Q: What is the target, and where does the binder sit?

A: It is L-2-amino-thiazoline-4-carboxylic acid hydrolase from an unclassified Ketobacter, possibly just one domain. The site is mostly helical and largely hydrophobic, with some polar and charged residues.

Q: These are the sequences of the target and the 77-residue minibinder.

Target: MIHAWIFNRAVKRVLRPALPSHRIRKILDLTEAEYKKLPKSDRKETLGMSFIIATCQRNIAFYQSTLQSGISEQDAKLHIENINWEITQLLGSPMWHLSITRGLNSISRIYWIDKVLWGLLFTRPFERVFTSSDADLSFDVVTCPIQAYYKSQGHPDLCYHAACVQDYRLADRWHADFTRTQTLASGAKSCDFKFYVSKDQRV

Starting binder: MRREELLRKARRIGRRLARFYRRLKRRFGGDTPRVFFELYLEFNVLVFDEFGDDIPEDEAAEIMSEVFRVFREEARR

This is the structural model for those sequences.
């Protein structure tokens, strides 16, 4: 419904510069057909988790459909990266702008949007532990359903393009430096998130 | 000029969001978690379609204030 519209809008925006409309339509049709073959979501999922898993499922369906359409594996992964950035911007940019109307300073804006996103989207079974560090926002993600889902579907390498890389771009949008030295996707026990608000924003 | 256009867009978003909220409340029987999640998604869609990600921060405060001012007024109907 609205999720499909969001995803298909992102696909069209990413593919339009590279492919003619009839090929994009074919890829969208194949993606929908492949998506419908995937197992239905857990009925006990939160609305945020259902949205996230549906995105993972559409990424897999899109990946398979683009390969069937003669698009290289490398290009398909790049498209997924850009598609999910479109979705991340859509879900994040309006909320970032909204934070300023609440009278929040730069550090408080980051805390607020983190709370919003983890309250609405990154719900259970996501798990994180806040950590003590020199960063303005610091936590370890110890359970990532996104990573687990891609692994379970035989596509462990899609997790980076679909999700992990987005964190760097999002931090840049928030005027923060982001570091992460390990990920669950690469076999570590956690993803170590550290956000450092840029010094010119620390008023 | 340009400021007036941005505020017209903001008011349009506020009205559309309020109408959508009223429809959701009717469909789901009140202010449920489902209503708020759908409203969150629709807010993001409406704002991103009108403005993309290119709102300067000094304009964002006024634009978003106008969206919610109109939303609150229209939602009371």
């Amino acid at each position: 419904m609205i999720h499909a519209w969001i995803f298909n809008r992102a696909v069209k925006r990413v593919l339009r510069p590279a492919l003619p409309s009839h090929r994009i339509r074919k890829i969208l049709d194949l993606t929908e057909a492949e998506y419908k073959k995937l197992p239905k979501s857990d009925r006990k999922e939160t609305l945020g988790m259902s949205f996230i898993i549906a995105t993972c499922q559409r990424n897999i369906a899109f990946y398979q459909s683009t390969l069937q359409s003669g698009i290289s594996e490398q290009d398909a992964k790049l498209h997924i990266e850009n598609i999910n950035w479109e979705i991340t911007q859509l879900l994040g940019s309006p909320m970032w702008h909204l934070s300023i109307t609440r009278g929040l300073n730069s550090i408080s804006r980051i805390y607020w949007i983190d709370k919003v996103l983890w309250g609405l989207l990154f719900t259970r079974p996501f798990e994180r532990v806040f950590t003590s560090s020199d960063a303005d926002l610091s936590f370890d993600v110890v359970t990532c359903p996104i990573q687990a889902y891609y692994k379970s579907q035989g596509h462990p390498d899609l997790c980076y393009h679909a999700a992990c890389v987005q964190d760097y771009r999002l931090a840049d949008r928030w005027h923060a430096d982001f570091t992460r030295t390990q990920t669950l996707a690469s076999g570590a026990k956690s993803c170590d998130f550290k956000f450092y608000v840029s010094k010119d924003q620390r008023v | 000029m340009r400021r007036e256009e941005l505020l017209r867009k903001a008011r349009r978003i506020g009205r559309r969001l309020a109408r959508f909220y009223r429809r959701l409340k009717r469909r789901f029987g009140g202010d449920t978690p489902r209503v708020f999640f759908e409203l969150y998604l629709e807010f993001n869609v409406l704002v991103f379609d009108e403005f993309g990600d290119d709102i300067p921060e000094d304009e964002a405060a006024e634009i978003m204030s106008e969206v919610f001012r109109v939303f609150r007024e229209e939602a009371r109907r």

How are mutants assessed?

A: All structures, and all gains or losses in binding, are computed rather than measured. Each mutant is built on and compared with the reference, the best design so far. Substitutions are always in the binder.

Q: Phe48, in the binder's second helix, contacts target Arg9, Gln89 and Leu90, while loop residue Asp53 forms a salt bridge with target Arg173. Is p.Phe48Leu + p.Asp53Glu predicted to bind more poorly than the reference?

A: Yes, predicted binding is weaker, so the starting design remains the reference. Leu48 keeps only Leu90, and Glu53 touches target Gln89 and Arg173 without the salt bridge. Either loss could matter, and the pair cannot separate them.

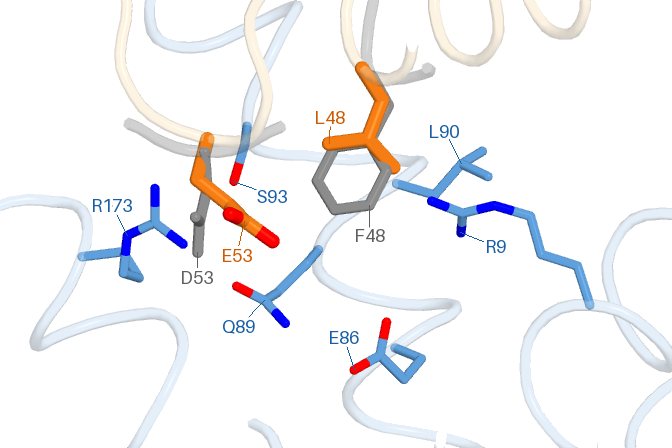
p.Phe48Leu + p.Asp53Glu near target Arg9, Gln89, Leu90 and Arg173, with old side chains gray, new ones orange and target residues blue. In every panel, a dashed line is a polar contact in that particular model; a bond that most other predictions lack is treated as absent in the text.

Q: Does replacing the same Phe48 alone, with p.Phe48Tyr, damage binding?

A: It doesn't; modelled binding is stable, and the reference stays. Tyr48 keeps the ring's contacts and hydrogen-bonds to target Glu86, while binder Glu57 gains a bond to target His175. Such bonds may only replace ones made with water.

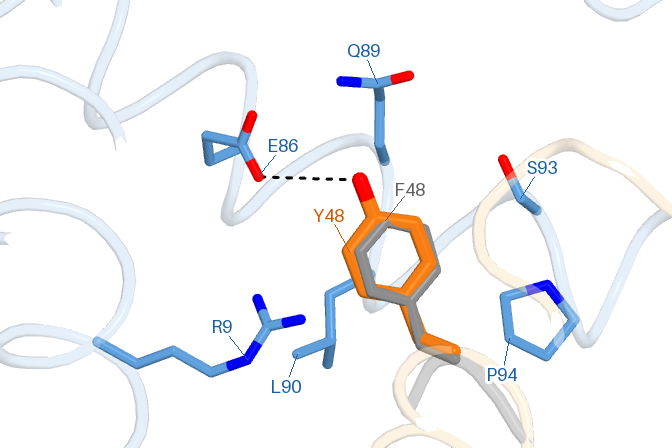
p.Phe48Tyr beside target Arg9, Glu86, Gln89 and Leu90.

Q: Binder Tyr40, in the second helix, lies against target Leu91, Met95 and Leu120 and hydrogen-bonds to the Leu91 backbone. Loop residue Glu57 bonds to target Trp96 and pairs with Arg109. How does binding shift, if at all, with p.Tyr40Thr + p.Glu57Arg?

A: The prediction shifts sharply downward, and the mutant is dropped. No reliable bound structure emerges. Threonine may leave a hydrophobic patch uncovered, and arginine may repel Arg109, but neither is isolated here.

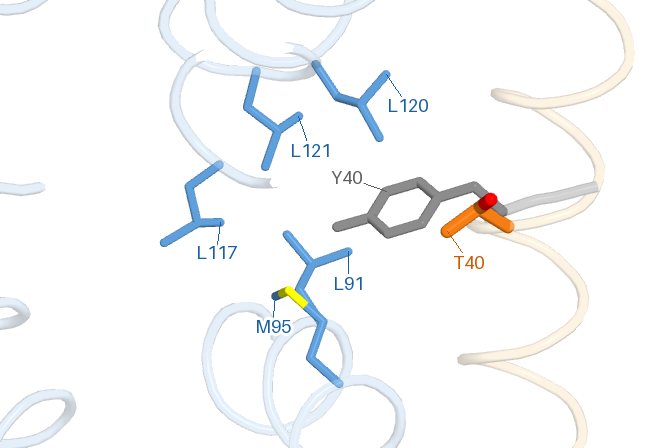
The p.Tyr40Thr site, with target Leu91, Met95 and Leu120.

Q: In the same helix, binder Glu42 grazes target Ile2, and Asp49 forms a salt bridge with target Arg9. Should I expect p.Glu42Phe + p.Asp49Glu to bind more poorly?

A: Yes, computed binding falls, and neither substitution is kept. Phe42 settles against Ile2, but Glu49 loses Arg9 and only brushes target Trp5. The longer acid may misplace its charge, although the phenylalanine could also be responsible.

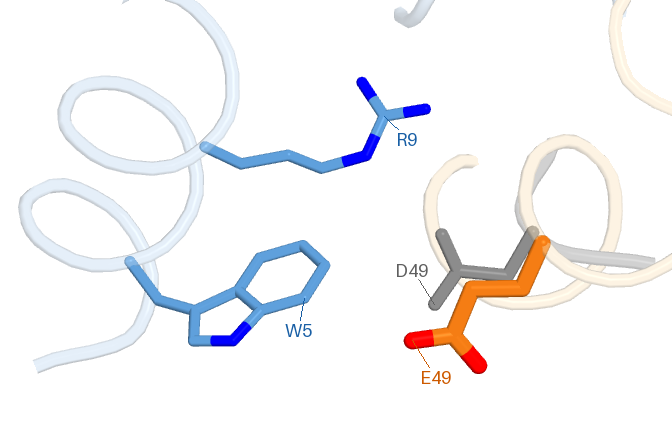
The p.Asp49Glu site, with target Trp5 and Arg9.

Q: Binder Leu41, also in the second helix, rests against target Ile2 and Phe51. Assess whether p.Leu41Lys damages binding.

A: It does; predicted binding suffers badly, and the reference stands. The complex cannot be modelled with confidence, probably because burying a charge among hydrophobic side chains is costly.

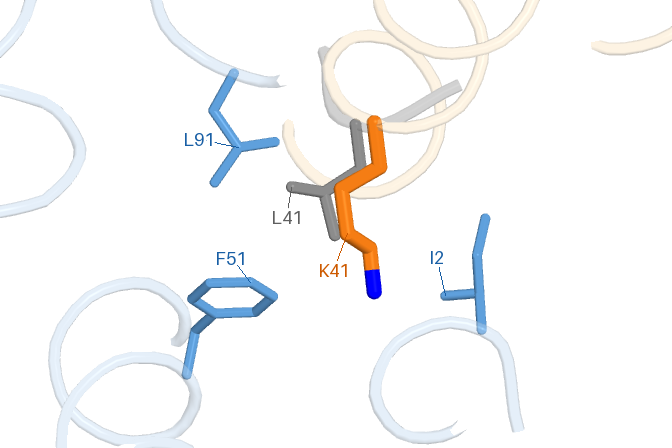
p.Leu41Lys among target Ile2, Phe51 and Leu91.

Q: Further along, binder Val47 touches target Pro94. Which way, if any, does p.Val47Gln move binding?

A: Far downward in the prediction, so it is discarded. The binder's placement becomes uncertain. A proline ring offers a nonpolar surface, which likely suits valine better than a longer side chain ending in an amide.

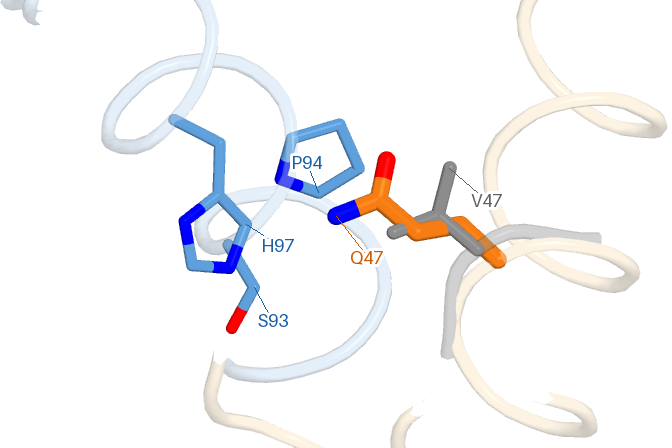
p.Val47Gln near target Ser93, Pro94 and His97.

Q: Binder Glu42 just reaches target Ile2, and Met64, in the third helix, contacts target His97, Leu98 and Thr101. Is p.Glu42Met + p.Met64Phe a poorer binder than the reference?

A: No, it is predicted to bind more strongly and becomes the reference. Met42 meets Ile2 more fully, and Phe64 keeps the methionine's partners. Elsewhere, binder Phe48 gains target Ser93 and Pro94, and the Asp53 backbone bonds to target His97, while Tyr40 loses target Leu91 and Phe43 loses Pro94. Better hydrophobic coverage is plausible, but neither substitution can be credited alone.

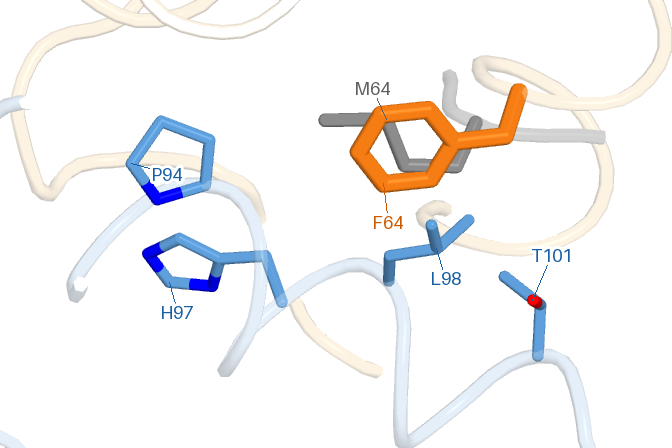
The p.Met64Phe site, with target His97, Leu98 and Thr101.

Q: Binder Leu41 now contacts target Ile2, Ile6 and Phe51. Does p.Leu41Ala hurt?

A: It does; computed binding drops steeply, and leucine stays. No dependable bound arrangement is found. Alanine adds no charge, so taken with the lysine mutant, this suggests the position needs hydrophobic bulk.

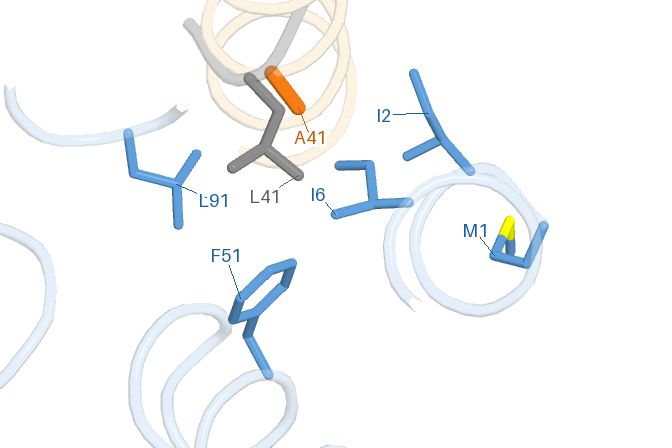
p.Leu41Ala among target Ile2, Ile6 and Phe51.

Q: In this reference, binder Tyr40 touches target Met95 and Leu120. How does binding shift with p.Tyr40Trp?

A: It shifts upward in the model, and this mutant becomes the reference. Trp40 keeps both partners and adds target Leu91, Leu117 and Leu121, although binder Ala61 loses target Thr101. The larger ring probably fills this leucine-rich patch more completely.

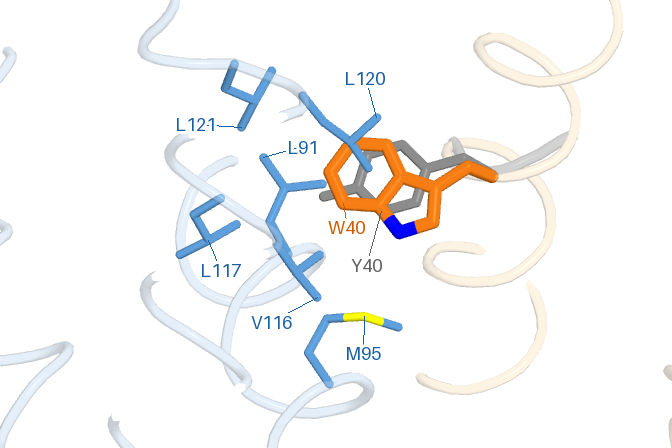
p.Tyr40Trp with target Leu91, Met95, Leu117, Leu120 and Leu121.

Q: Binder Phe48 now lies against target Gln89, Leu90, Ser93 and Pro94. Is it true that p.Phe48Leu, by itself, binds more poorly?

A: No, predicted binding is stronger, and Leu48 joins the reference. It keeps all but Ser93. Binder Asn44 gains a hydrogen bond to the target Leu90 backbone, Met42 reaches target Trp5 and Asp53 meets Ser93, while some other contacts lapse. The smaller side chain may let the helix settle better. Its earlier setback could reflect the accompanying p.Asp53Glu or the different reference.

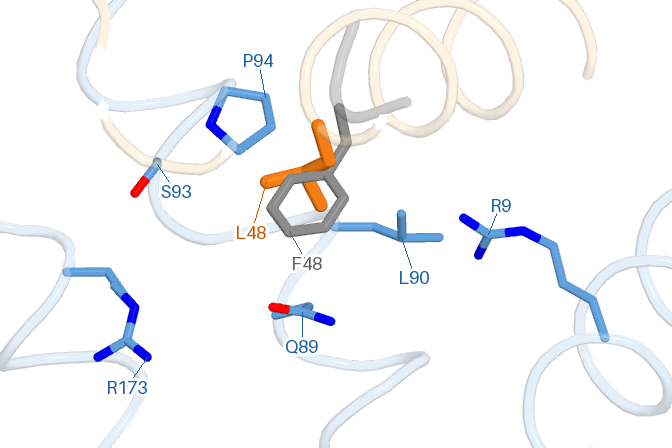
p.Phe48Leu beside target Gln89, Leu90, Ser93 and Pro94.

Q: Phe20, in the binder's first helix, touches target Ile2. Assess whether p.Phe20Trp damages binding.

A: It doesn't; expected binding is stable, and the reference is unchanged. Trp20 contacts target Trp5 instead, and binder Leu41 loses Ile2. This looks like an even trade of hydrophobic contacts.

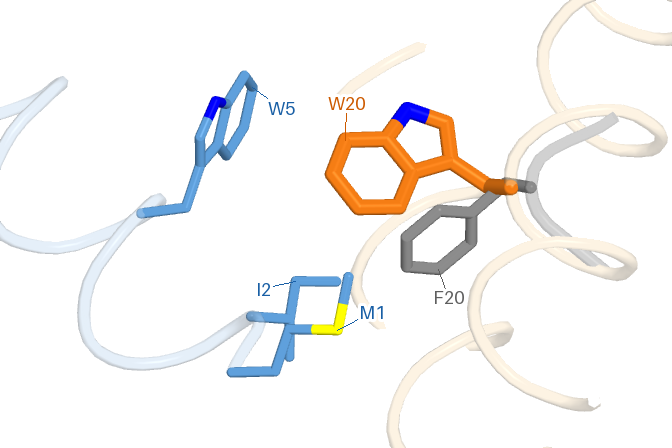
p.Phe20Trp near target Met1, Ile2 and Trp5.

Q: Arg34, early in the binder's second helix, leans on target Leu47. Does binding shift with p.Arg34Gly?

A: Not appreciably in the prediction, and the substitution is not adopted. Gly34 scarcely reaches Leu47, suggesting that the arginine's contact contributes little.

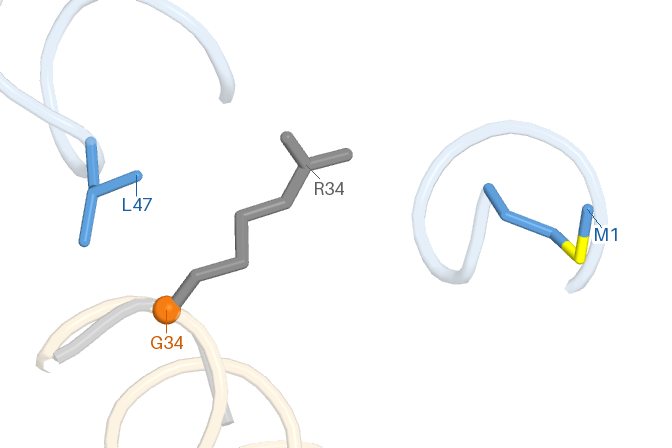
p.Arg34Gly near target Met1 and Leu47.

Q: Binder Asp49 still forms its salt bridge with target Arg9. Would p.Asp49Arg bind more poorly?

A: Yes, far more poorly by the computation, so aspartate stays. Arg49 loses the bridge and only skims target Trp5. Binder Phe20 and Glu38 lose target Ile2, and Trp40 loses Leu117, despite gains at Phe43 and Leu48. Repulsion from Arg9 is a likely cause, and the lost bridge echoes the Glu49 mutant.

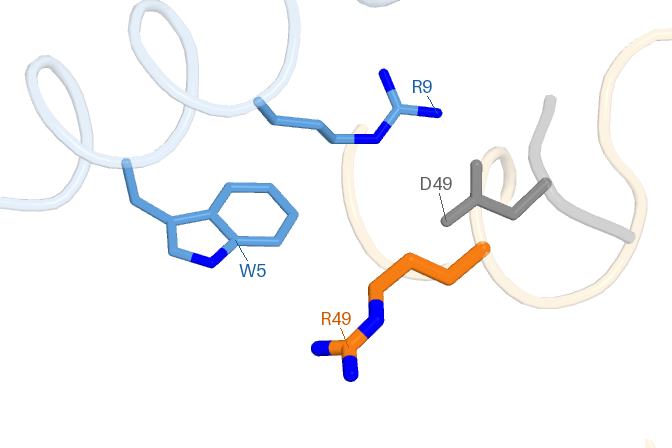
p.Asp49Arg with target Trp5 and Arg9.

Q: Binder Glu57 now touches target Ile100 and forms a salt bridge with Arg109. Does p.Glu57Asp do any damage?

A: It doesn't; modelled binding holds steady, as does the reference. Asp57 keeps Ile100 and trades the bridge for a hydrogen bond to target Trp96. Binder Ile55 and Ala60 gain contacts with target His97, which may compensate, or the bridge may matter little.

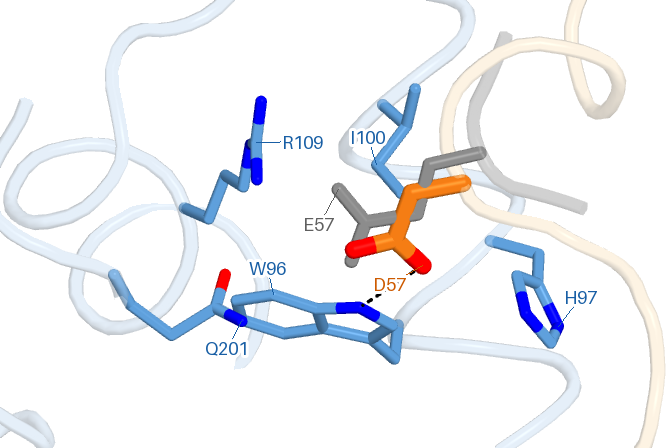
p.Glu57Asp near target Trp96, Ile100 and Arg109.

Q: How does binding shift if that glutamate gives up its charge through p.Glu57Tyr?

A: It is not predicted to shift, so Glu57 remains. Tyr57 touches target Trp96, Ile100 and Gln201, hydrogen-bonding to Trp96 and Gln201. The added contacts bring no evident gain, and an acid appears unnecessary here.

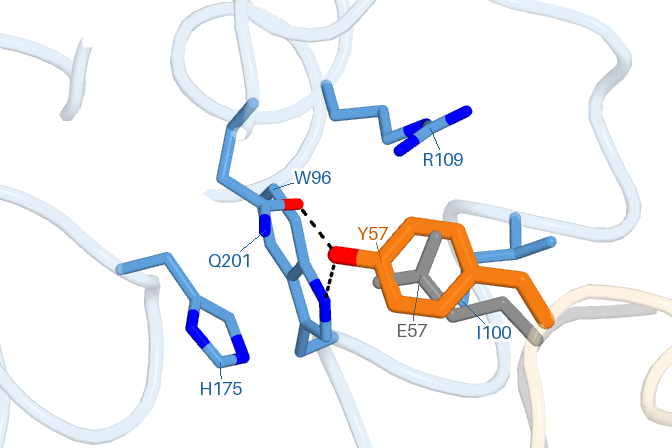
p.Glu57Tyr with target Trp96, Ile100, Arg109 and Gln201.

Q: Binder Val47 still rests on target Pro94. Is p.Val47Ile weaker than the reference?

A: No, predicted binding is comparable, and valine is retained. Ile47 makes the same contact. Given the glutamine result, nonpolar character seems to matter more than an extra carbon.

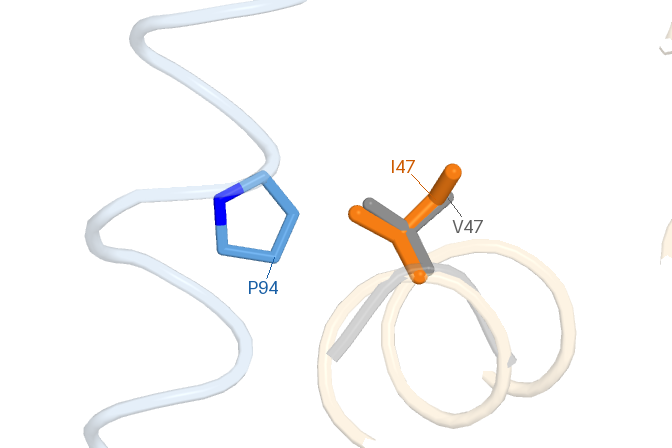
p.Val47Ile against target Pro94.

Q: Returning to binder Glu57, beside target Ile100 and Arg109, does p.Glu57Thr damage binding?

A: It doesn't; computed binding is stable, and the reference stands. Thr57 keeps only Ile100, so the bridge looks dispensable. That casts suspicion on p.Tyr40Thr in the earlier pair, although arginine at 57 is never tested alone.

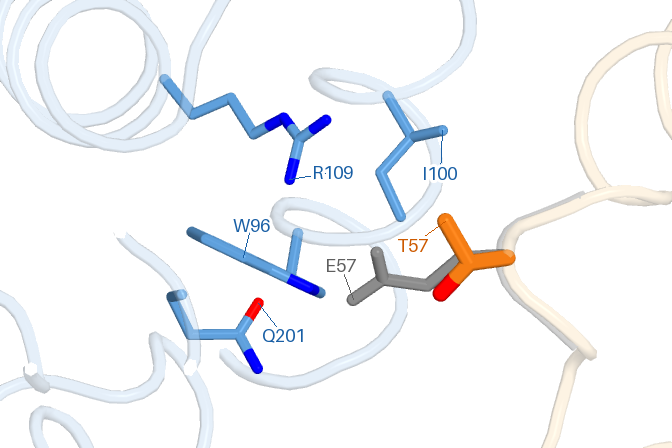
p.Glu57Thr near target Ile100 and Arg109.

Q: Ala61, in the binder's third helix, makes only glancing contact with target Thr101. What shift comes with p.Ala61Tyr?

A: Essentially none is predicted, so alanine stays. Tyr61 lies against Thr101, but covering this small polar residue apparently adds little.

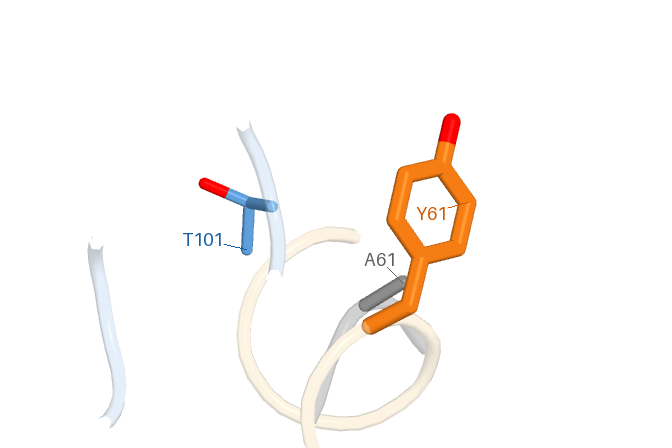
p.Ala61Tyr beside target Thr101.

Q: Which design is best overall?

A: The one carrying p.Tyr40Trp + p.Glu42Met + p.Phe48Leu + p.Met64Phe. It is predicted to bind far better than the start, with a confidently modelled interface.

Final binder: MRREELLRKARRIGRRLARFYRRLKRRFGGDTPRVFFELWLMFNVLVLDEFGDDIPEDEAAEIFSEVFRVFREEARR

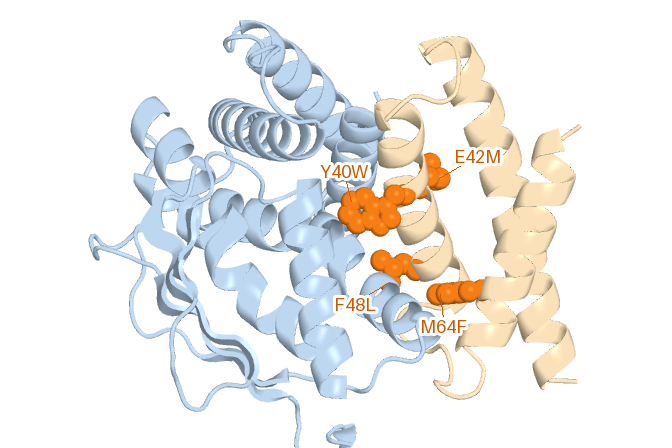
The final complex, with the target pale blue, the binder pale orange and side chains that differ from the start as orange spheres.

Q: What does this target want from a binder?

A: The predictions favor a hydrophobic face on the binder's second helix. They favor tryptophan at 40 for the target patch of Leu91, Met95, Leu117, Leu120 and Leu121, leucine at 41 for Ile2, Ile6 and Phe51, and valine or isoleucine at 47 for Pro94. In the final setting, leucine beats phenylalanine at 48, against target Leu90 and Pro94. Met42 and Phe64 are favored as a pair, facing target Ile2 and the His97 and Leu98 region respectively.

Among polar contacts, binder Asp49 opposite target Arg9 has the strongest support. Asp53 opposite target Arg173 seems worth keeping, on less direct evidence. Binder positions 20, 34, 57 and 61 tolerate the single substitutions tried, without benefit.

The predictions argue against a charged or tiny residue at 41, a polar one at 47, a positive charge at 49 and, less certainly, a small side chain at 40.